User: A loop proline, ringed by binder side chains, marks the site on this target, a lipocalin-like domain-containing protein from Deinococci.

The target sequence is: MRIVWFSVLLLAGLGLAQWQNREALITDFRQVQGVWTIKLDYVEVRDCNRDDCPAGLEISNQNPLLRTFRFTPSTRIFLLKSAGEYFQATPQQLIQGLGGRNFGWSFDKYTPFYIRVNEAKREIIELRQMYLP

The starting nanobody is: EVQLVESGGGLVQPGRSLTLSCAASGSITDAQIVGWYRQAPGKQRELVAAILRERTRYADSVKGRFTISRDNAKNSIYLQMNSLRPEDTALYYCARFNGTRKTDGYWGQGTQVTVSS

Modelled complex:
């Protein structure tokens, strides 16, 4: 009996072993037949000391597969309003931010997000703007 | 499409200061990496300074002497260069990056800095 599965069930409740935490870029976000639908590119964010990484960061993508997820009524979006301070946003605010609107801590299509997804159901549970001070 | 125009270069004596400015034709947000690179004759273009929000990075050769800053409301990027040395002589390029890599950048035409007696 492996501790990993019991730990996931205890922390996340029944069925939450199918929930996965990822880092991703948002490549598309729109309504499809009335349902908010998001397309994600899974990435890893890591430090970089080379001259070709001007800010000392790199985003790596080892699997170029784009993944599509549907929103549910319980899907949550968290955007930054200041350094480390989040607010819960609407899908309309997410579109506005991707289009350049600044809610206090701007982001764009090159900004990674922490995401929580149910991959089996292809549903997104949560989006959280990555805080990059 | 973004265009970047550098200004403020010139001929200065060693030990003096210069401020370089870079004006962008489009909006620069605090989500974007901006920076300065330089290229001396016969050498490769090298990083001088970069900034993402509060995160700054400097080449070792300029640390303590150069300061990068940005003013997003004016779509402008600055490089304060103090205690200039002859080895700082180069064509200085402003850049804005759409991603985290140098290859994702939009570049200006450059402004010449010459440090000589």
């Amino acid at each position: 009996m492996r501790i990993v599965w019991f730990s996931v069930l205890l922390l996340a409740g029944l069925g939450l072993a199918q929930w996965q935490n990822r880092e991703a870029l948002i490549t598309d976000f729109r309504q499809v037949q009335g349902v908010w639908t998001i397309k994600l590119d899974y990435v890893e964010v890591r430090d970089c000391n080379r001259d070709d990484c001007p800010a000392g960061l790199e985003i790596s993508n080892q699997n170029p597969l784009l993944r599509t997820f549907r929103f549910t009524p319980s899907t949550r979006i968290f955007l930054l309003k200041s350094a480390g301070e989040y607010f819960q946003a609407t899908p309309q605010q997410l579109i506005q931010g991707l289009g350049g609107r600044n809610f206090g801590w701007s982001f764009d299509k090159y900004t990674p997000f922490y995401i929580r997804v149910n991959e089996a159901k292809r549903e997104i549970i949560e989006l959280r703007q990555m805080y990059l001070p | 499409e973004v265009q970047l125009v550098e200004s403020g270069g010139g001929l200065v004596q060693p030990g003096r200061s210069l401020t370089l400015s870079c004006a962008a034709s489009g909006s620069i947000t605090d989500a974007q990496i901006v920076g300065w690179y330089r290229q001396a004759p016969g050498k490769q273009r090298e990083l001088v300074a970069a900034i993402l929000r509060e995160r700054t990075r400097y080449a070792d050769s300029v640390k303590g002497r150069f300061t990068i800053s940005r003013d997003n409301a004016k779509n402008s990027i600055y490089l304060q260069m103090n205690s200039l040395r002859p080895e700082d002589t180069a064509l200085y390029y402003c850049a804005r990056f759409n991603g985290t890599r140098k290859t994702d950048g939009y570049w200006g035409q450059g402004t010449q800095v010459t440090v000589s007696s």

How should I read the comparisons?

Advisor: Every structure and binding effect here is computed rather than measured. Each step edits the current lead, the best nanobody so far. Numbering runs sequentially along each chain, without an antibody scheme.

User: R53V replaces CDR2's Arg53, which rests against target Trp105 and hydrogen-bonds to the Ser106 and Leu132 backbones. Where does it stand relative to the start?

Advisor: Far behind in predicted binding, with no reliable placement on the target. Valine is probably too short to span those partners, and its side chain cannot hydrogen-bond.

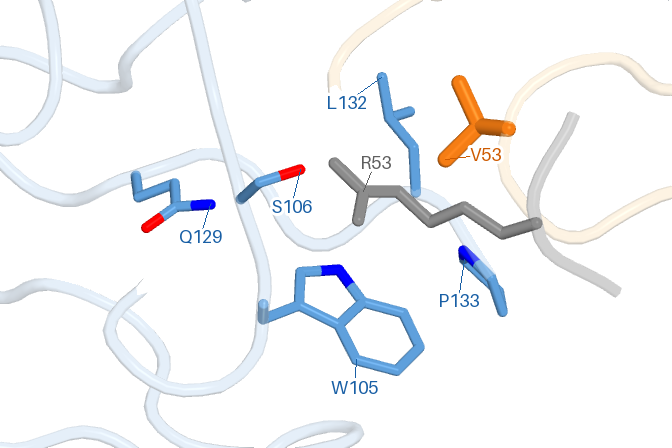
R53V, overlaid on the earlier pose, with the old side chain gray, the new one orange, and target residues including Trp105, Ser106 and Leu132 blue. These views use one predicted model apiece and draw its polar contacts as dashes; a bond that most other predictions lack is treated as absent in the text.

User: Binder Arg57 hydrogen-bonds to the target backbone at Asn49, Arg50 and Cys53, and touches Gly56. Does R57W affect binding?

Advisor: It seems to: predicted binding weakens, and the bound arrangement is uncertain. Tryptophan likely cannot reproduce arginine's fan of hydrogen bonds.

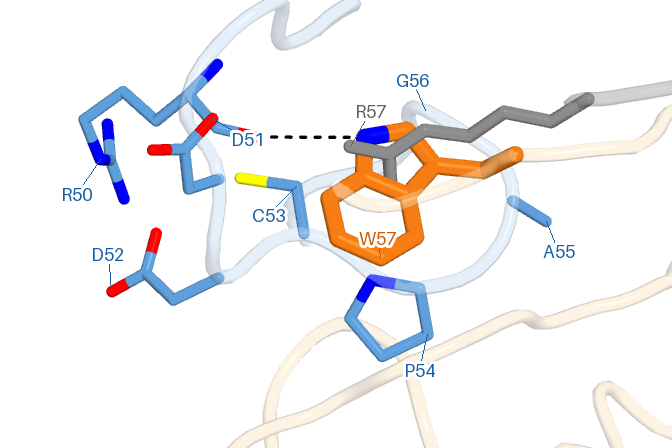
R57W beside the target loop from Arg50 to Gly56.

User: Gly99 in CDR3 only grazes target Tyr110. Does G99A hold on more tightly?

Advisor: Seemingly not; its modelled grip loosens, and no clear complex emerges. So faint a contact explains little, though the loop may need glycine's flexibility.

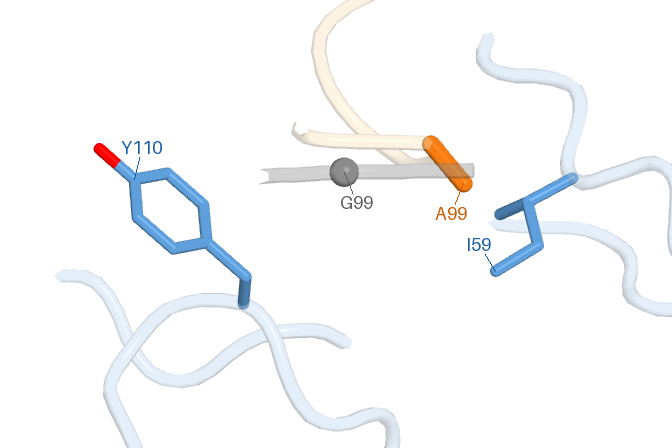
G99A with target Ile59 and Tyr110.

User: Phe97 in CDR3 lies against target Pro54. Tell me plainly whether F97T helps or harms.

Advisor: It harms predicted binding and leaves the docking unsettled. Aromatic rings stack well on proline, and threonine probably covers it poorly.

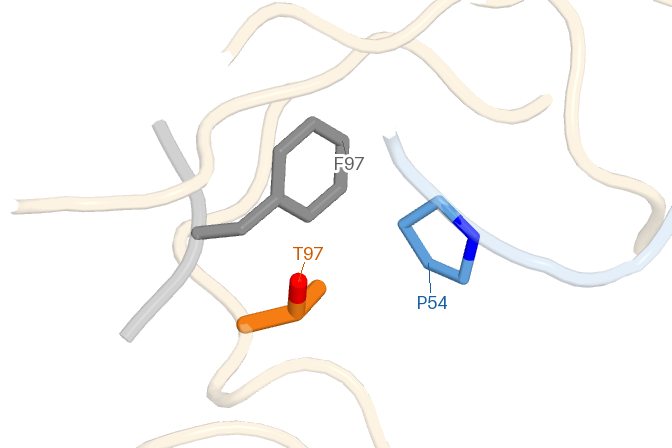
F97T beside target Pro54.

User: Leu52 in CDR2 brushes target Ala55, Leu57 and Pro133. Where does L52I stand?

Advisor: Far behind the current lead as computed, without a dependable pose. Those light contacts don't explain the drop; branching nearer the backbone may disturb CDR2.

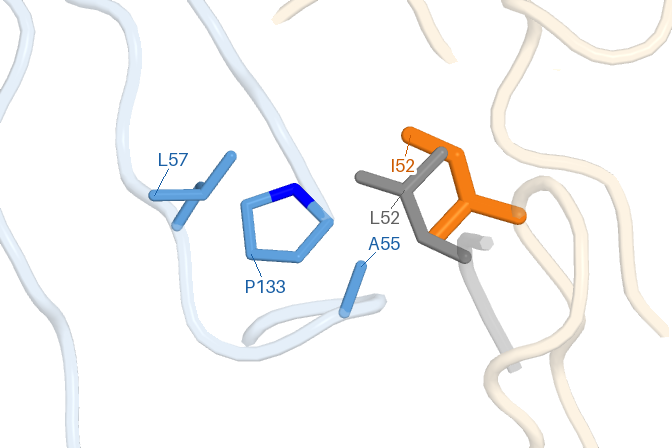
L52I among target Ala55, Leu57 and Pro133.

User: Asn98 in CDR3 leans on target Tyr110. Does N98Q change binding?

Advisor: Apparently: predicted binding weakens, with the nanobody's position unresolved. Glutamine keeps the amide but adds length, suggesting that exact geometry matters.

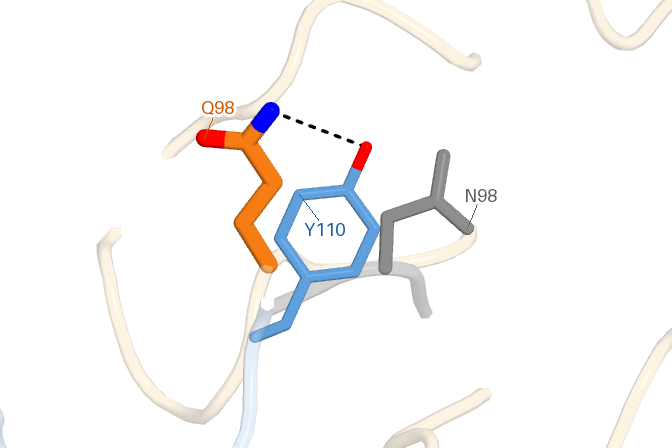
N98Q next to target Tyr110.

User: R53Y replaces the arginine that meets target Trp105, Ser106 and Leu132. Is the hold tighter?

Advisor: Seemingly yes, by prediction, and it becomes the current lead. Tyr53 lies against Trp105 and Leu132 and keeps the hydrogen bond to Ser106's backbone, so its ring probably adds packing while preserving reach. Binder Glu54 now meets target Trp105, and backbone-mediated hydrogen bonds join binder Leu47 to target Asp51 and binder Arg55 to target Pro133.

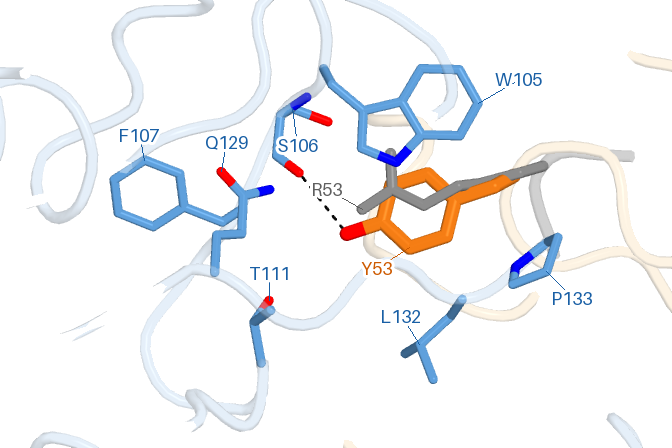
R53Y with target Trp105, Ser106 and Leu132.

User: Does F97M, replacing the ring against target Pro54, help or harm?

Advisor: It harms modelled binding. Methionine only skims Pro54, framework Tyr37 loses its contacts with target Asp51 and Pro54, and binder Leu47 loses its bond to Asp51. Together with F97T, this suggests that the ring matters beyond being nonpolar.

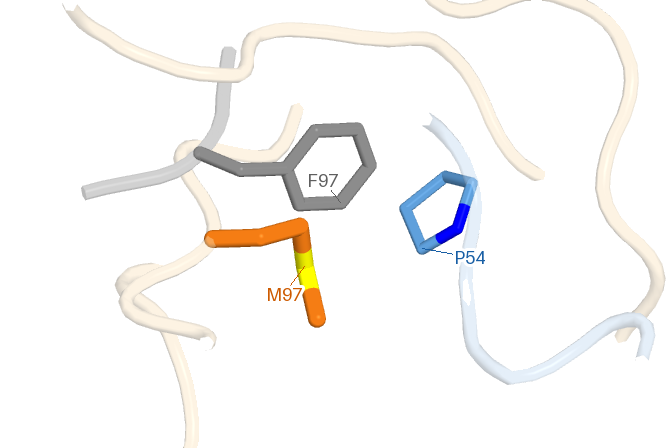
F97M beside target Pro54.

User: E54G removes the CDR2 side chain touching target Trp105. How does it compare with the current lead?

Advisor: It falls far behind in predicted binding, with no trustworthy pose. Losing glutamate's reach or charge may be responsible, and glycine may also loosen the loop.

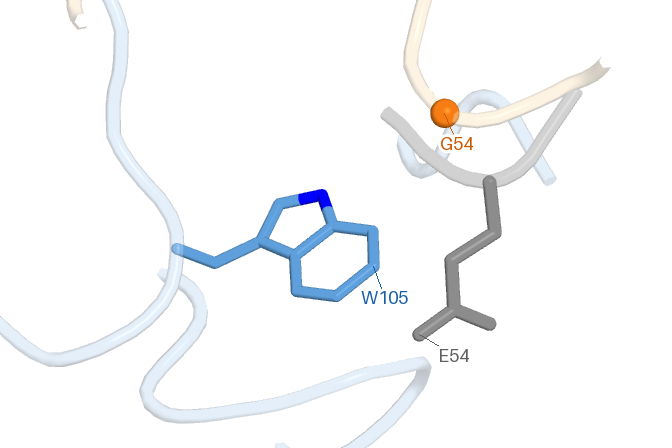
E54G, overlaid on the earlier pose, near target Trp105.

User: Binder Tyr53 bridges target Trp105, Ser106 and Leu132. Does Y53N affect binding?

Advisor: It seems to: computed binding weakens sharply. Asn53 keeps only Trp105. Binder Arg55 gains a bond to target Ala55's backbone, but binder Ala31, Tyr37 and Leu47 lose contacts. Like valine, asparagine looks too short.

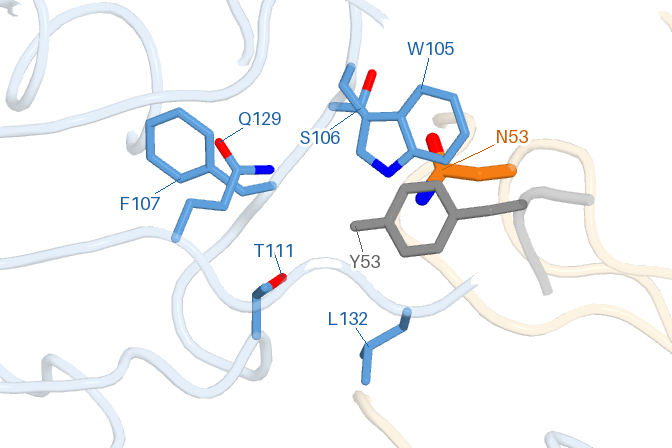
Y53N with target Trp105, Ser106 and Leu132.

User: Thr100 in CDR3 sits along the target strand at Leu57, Glu58 and Ile59. Does T100F grip more tightly?

Advisor: Seemingly yes; predicted binding improves, and T100F joins R53Y in the current lead. Phe100 keeps Leu57 and Ile59, gives up Glu58, and reaches target Pro112 and Leu132. The ring probably fills a hydrophobic patch that threonine only partly covers.

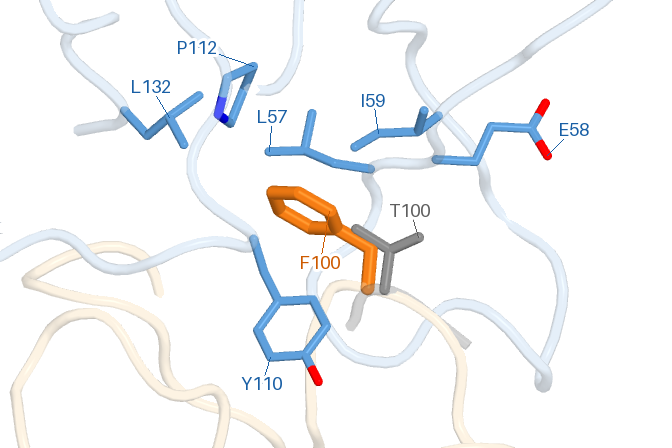
T100F among target Leu57, Ile59, Pro112 and Leu132.

User: N98T changes the asparagine against target Tyr110. Does it help or harm?

Advisor: It harms predicted binding greatly, leaving no convincing complex. Since glutamine also falls short, asparagine's particular shape may suit this contact or the CDR3 loop.

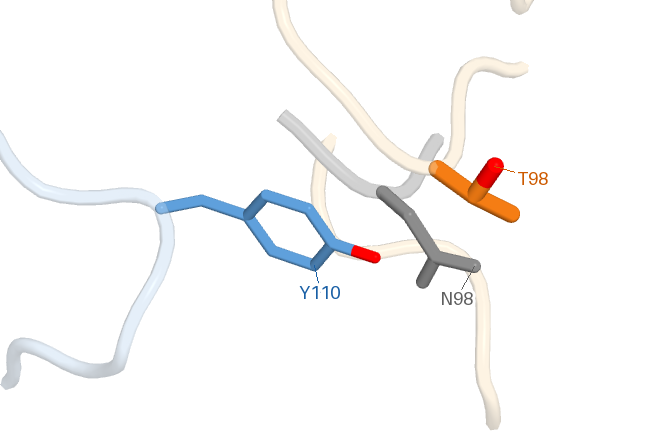
N98T next to target Tyr110.

User: Ile33 in CDR1 nestles against target Pro54 and Ala55. Where does I33Y stand?

Advisor: Far behind the current lead in modelled binding, and it cannot be placed with confidence. Tyrosine probably crowds the space around the proline.

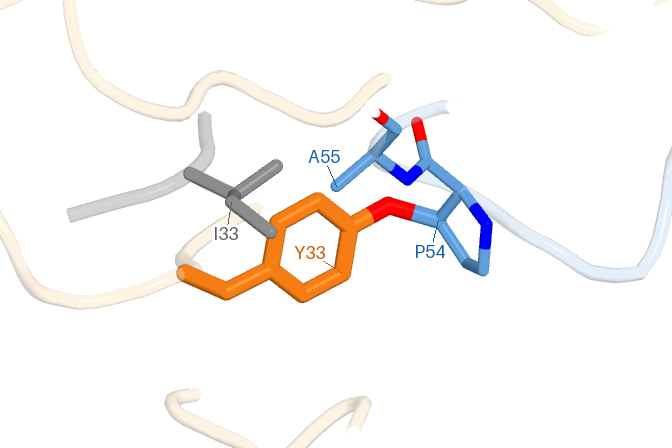
I33Y beside target Pro54 and Ala55.

User: E54N swaps the glutamate touching target Trp105 for asparagine. Does binding change?

Advisor: It seems to: predicted binding weakens greatly, with no settled pose. Asparagine and glycine both sacrifice length and charge, and the contact alone doesn't reveal which matters.

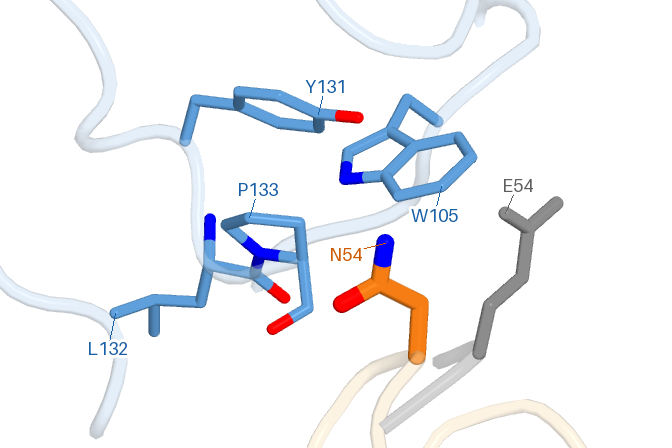
E54N, overlaid on the earlier pose, near target Trp105, Tyr131, Leu132 and Pro133.

User: R57S removes the arginine bonded to the backbone of target Asn49, Arg50 and Cys53. Does it hold more firmly?

Advisor: Seemingly not; its computed grip loosens. Serine touches target Ala55 instead, bonding to its backbone. Binder Arg55 gains a salt bridge to target Asp47, but binder Ile33 loses its packing and Tyr37 its hydrogen bond. As with tryptophan, the likely cost is arginine's anchoring of the loop.

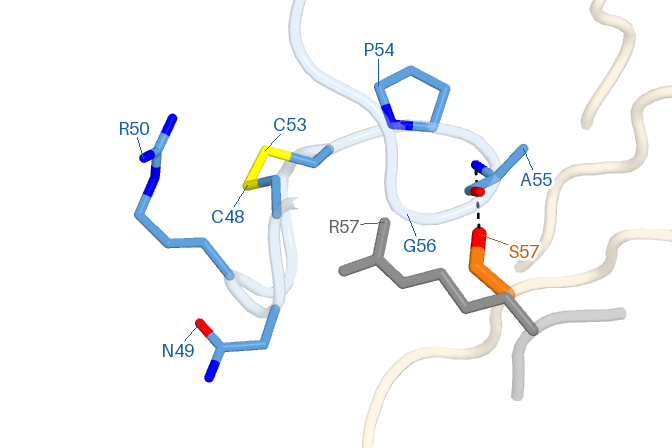
R57S with target Asn49, Arg50, Cys53 and Ala55.

User: Binder Phe100 covers target Leu57, Ile59, Pro112 and Leu132. Does F100E help or harm?

Advisor: It harms predicted binding severely, and no reliable complex results. Burying a charge among these nonpolar residues is probably costly.

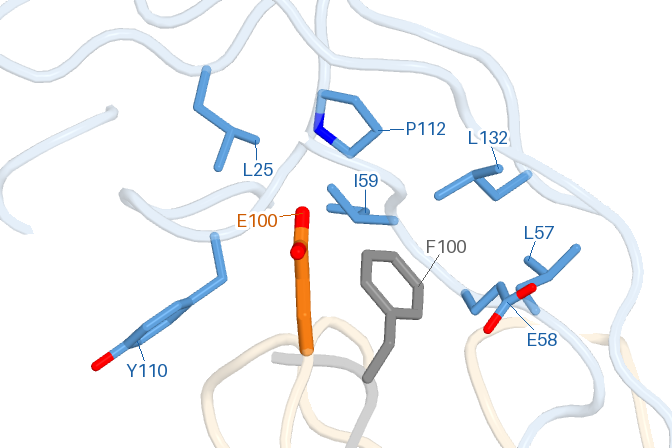
F100E, overlaid on the earlier pose, among target Leu57, Ile59, Pro112 and Leu132.

User: Which design ranks highest overall?

Advisor: The one carrying R53Y and T100F. Its predicted binding is far better than the start's, with moderate confidence in the modelled interface.

Its sequence is: EVQLVESGGGLVQPGRSLTLSCAASGSITDAQIVGWYRQAPGKQRELVAAILYERTRYADSVKGRFTISRDNAKNSIYLQMNSLRPEDTALYYCARFNGFRKTDGYWGQGTQVTVSS

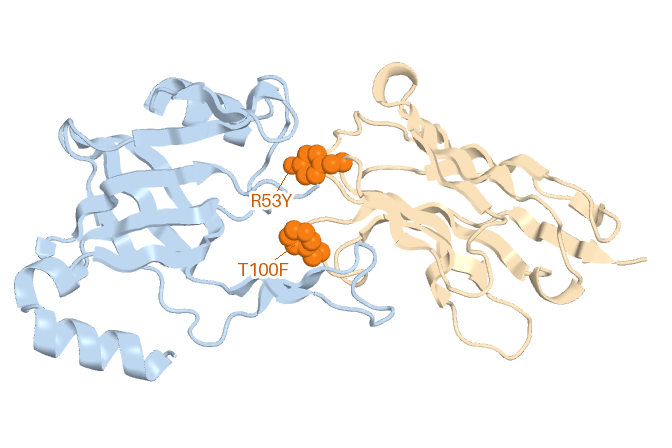
The whole complex, with the target pale blue, the binder pale orange, and the R53Y and T100F side chains as orange spheres.

User: What does this target want from a binder?

Advisor: The predictions favor a snug cradle for target Pro54, formed by binder Ile33, Tyr37, Leu47, Ala50 and an aromatic Phe97, with binder Arg57 hydrogen-bonding to that loop's backbone. They also favor tyrosine at binder position 53, spanning target Trp105, Ser106 and Leu132, and a nonpolar ring at binder position 100, over target Leu57, Ile59, Pro112 and Leu132.

Within the binder, they favor keeping Leu52, Glu54, Asn98 and Gly99, although their contacts look modest. They disfavor short side chains at 53, extra bulk at 33, replacing Arg57, losing the ring at 97, and negative charge at 100.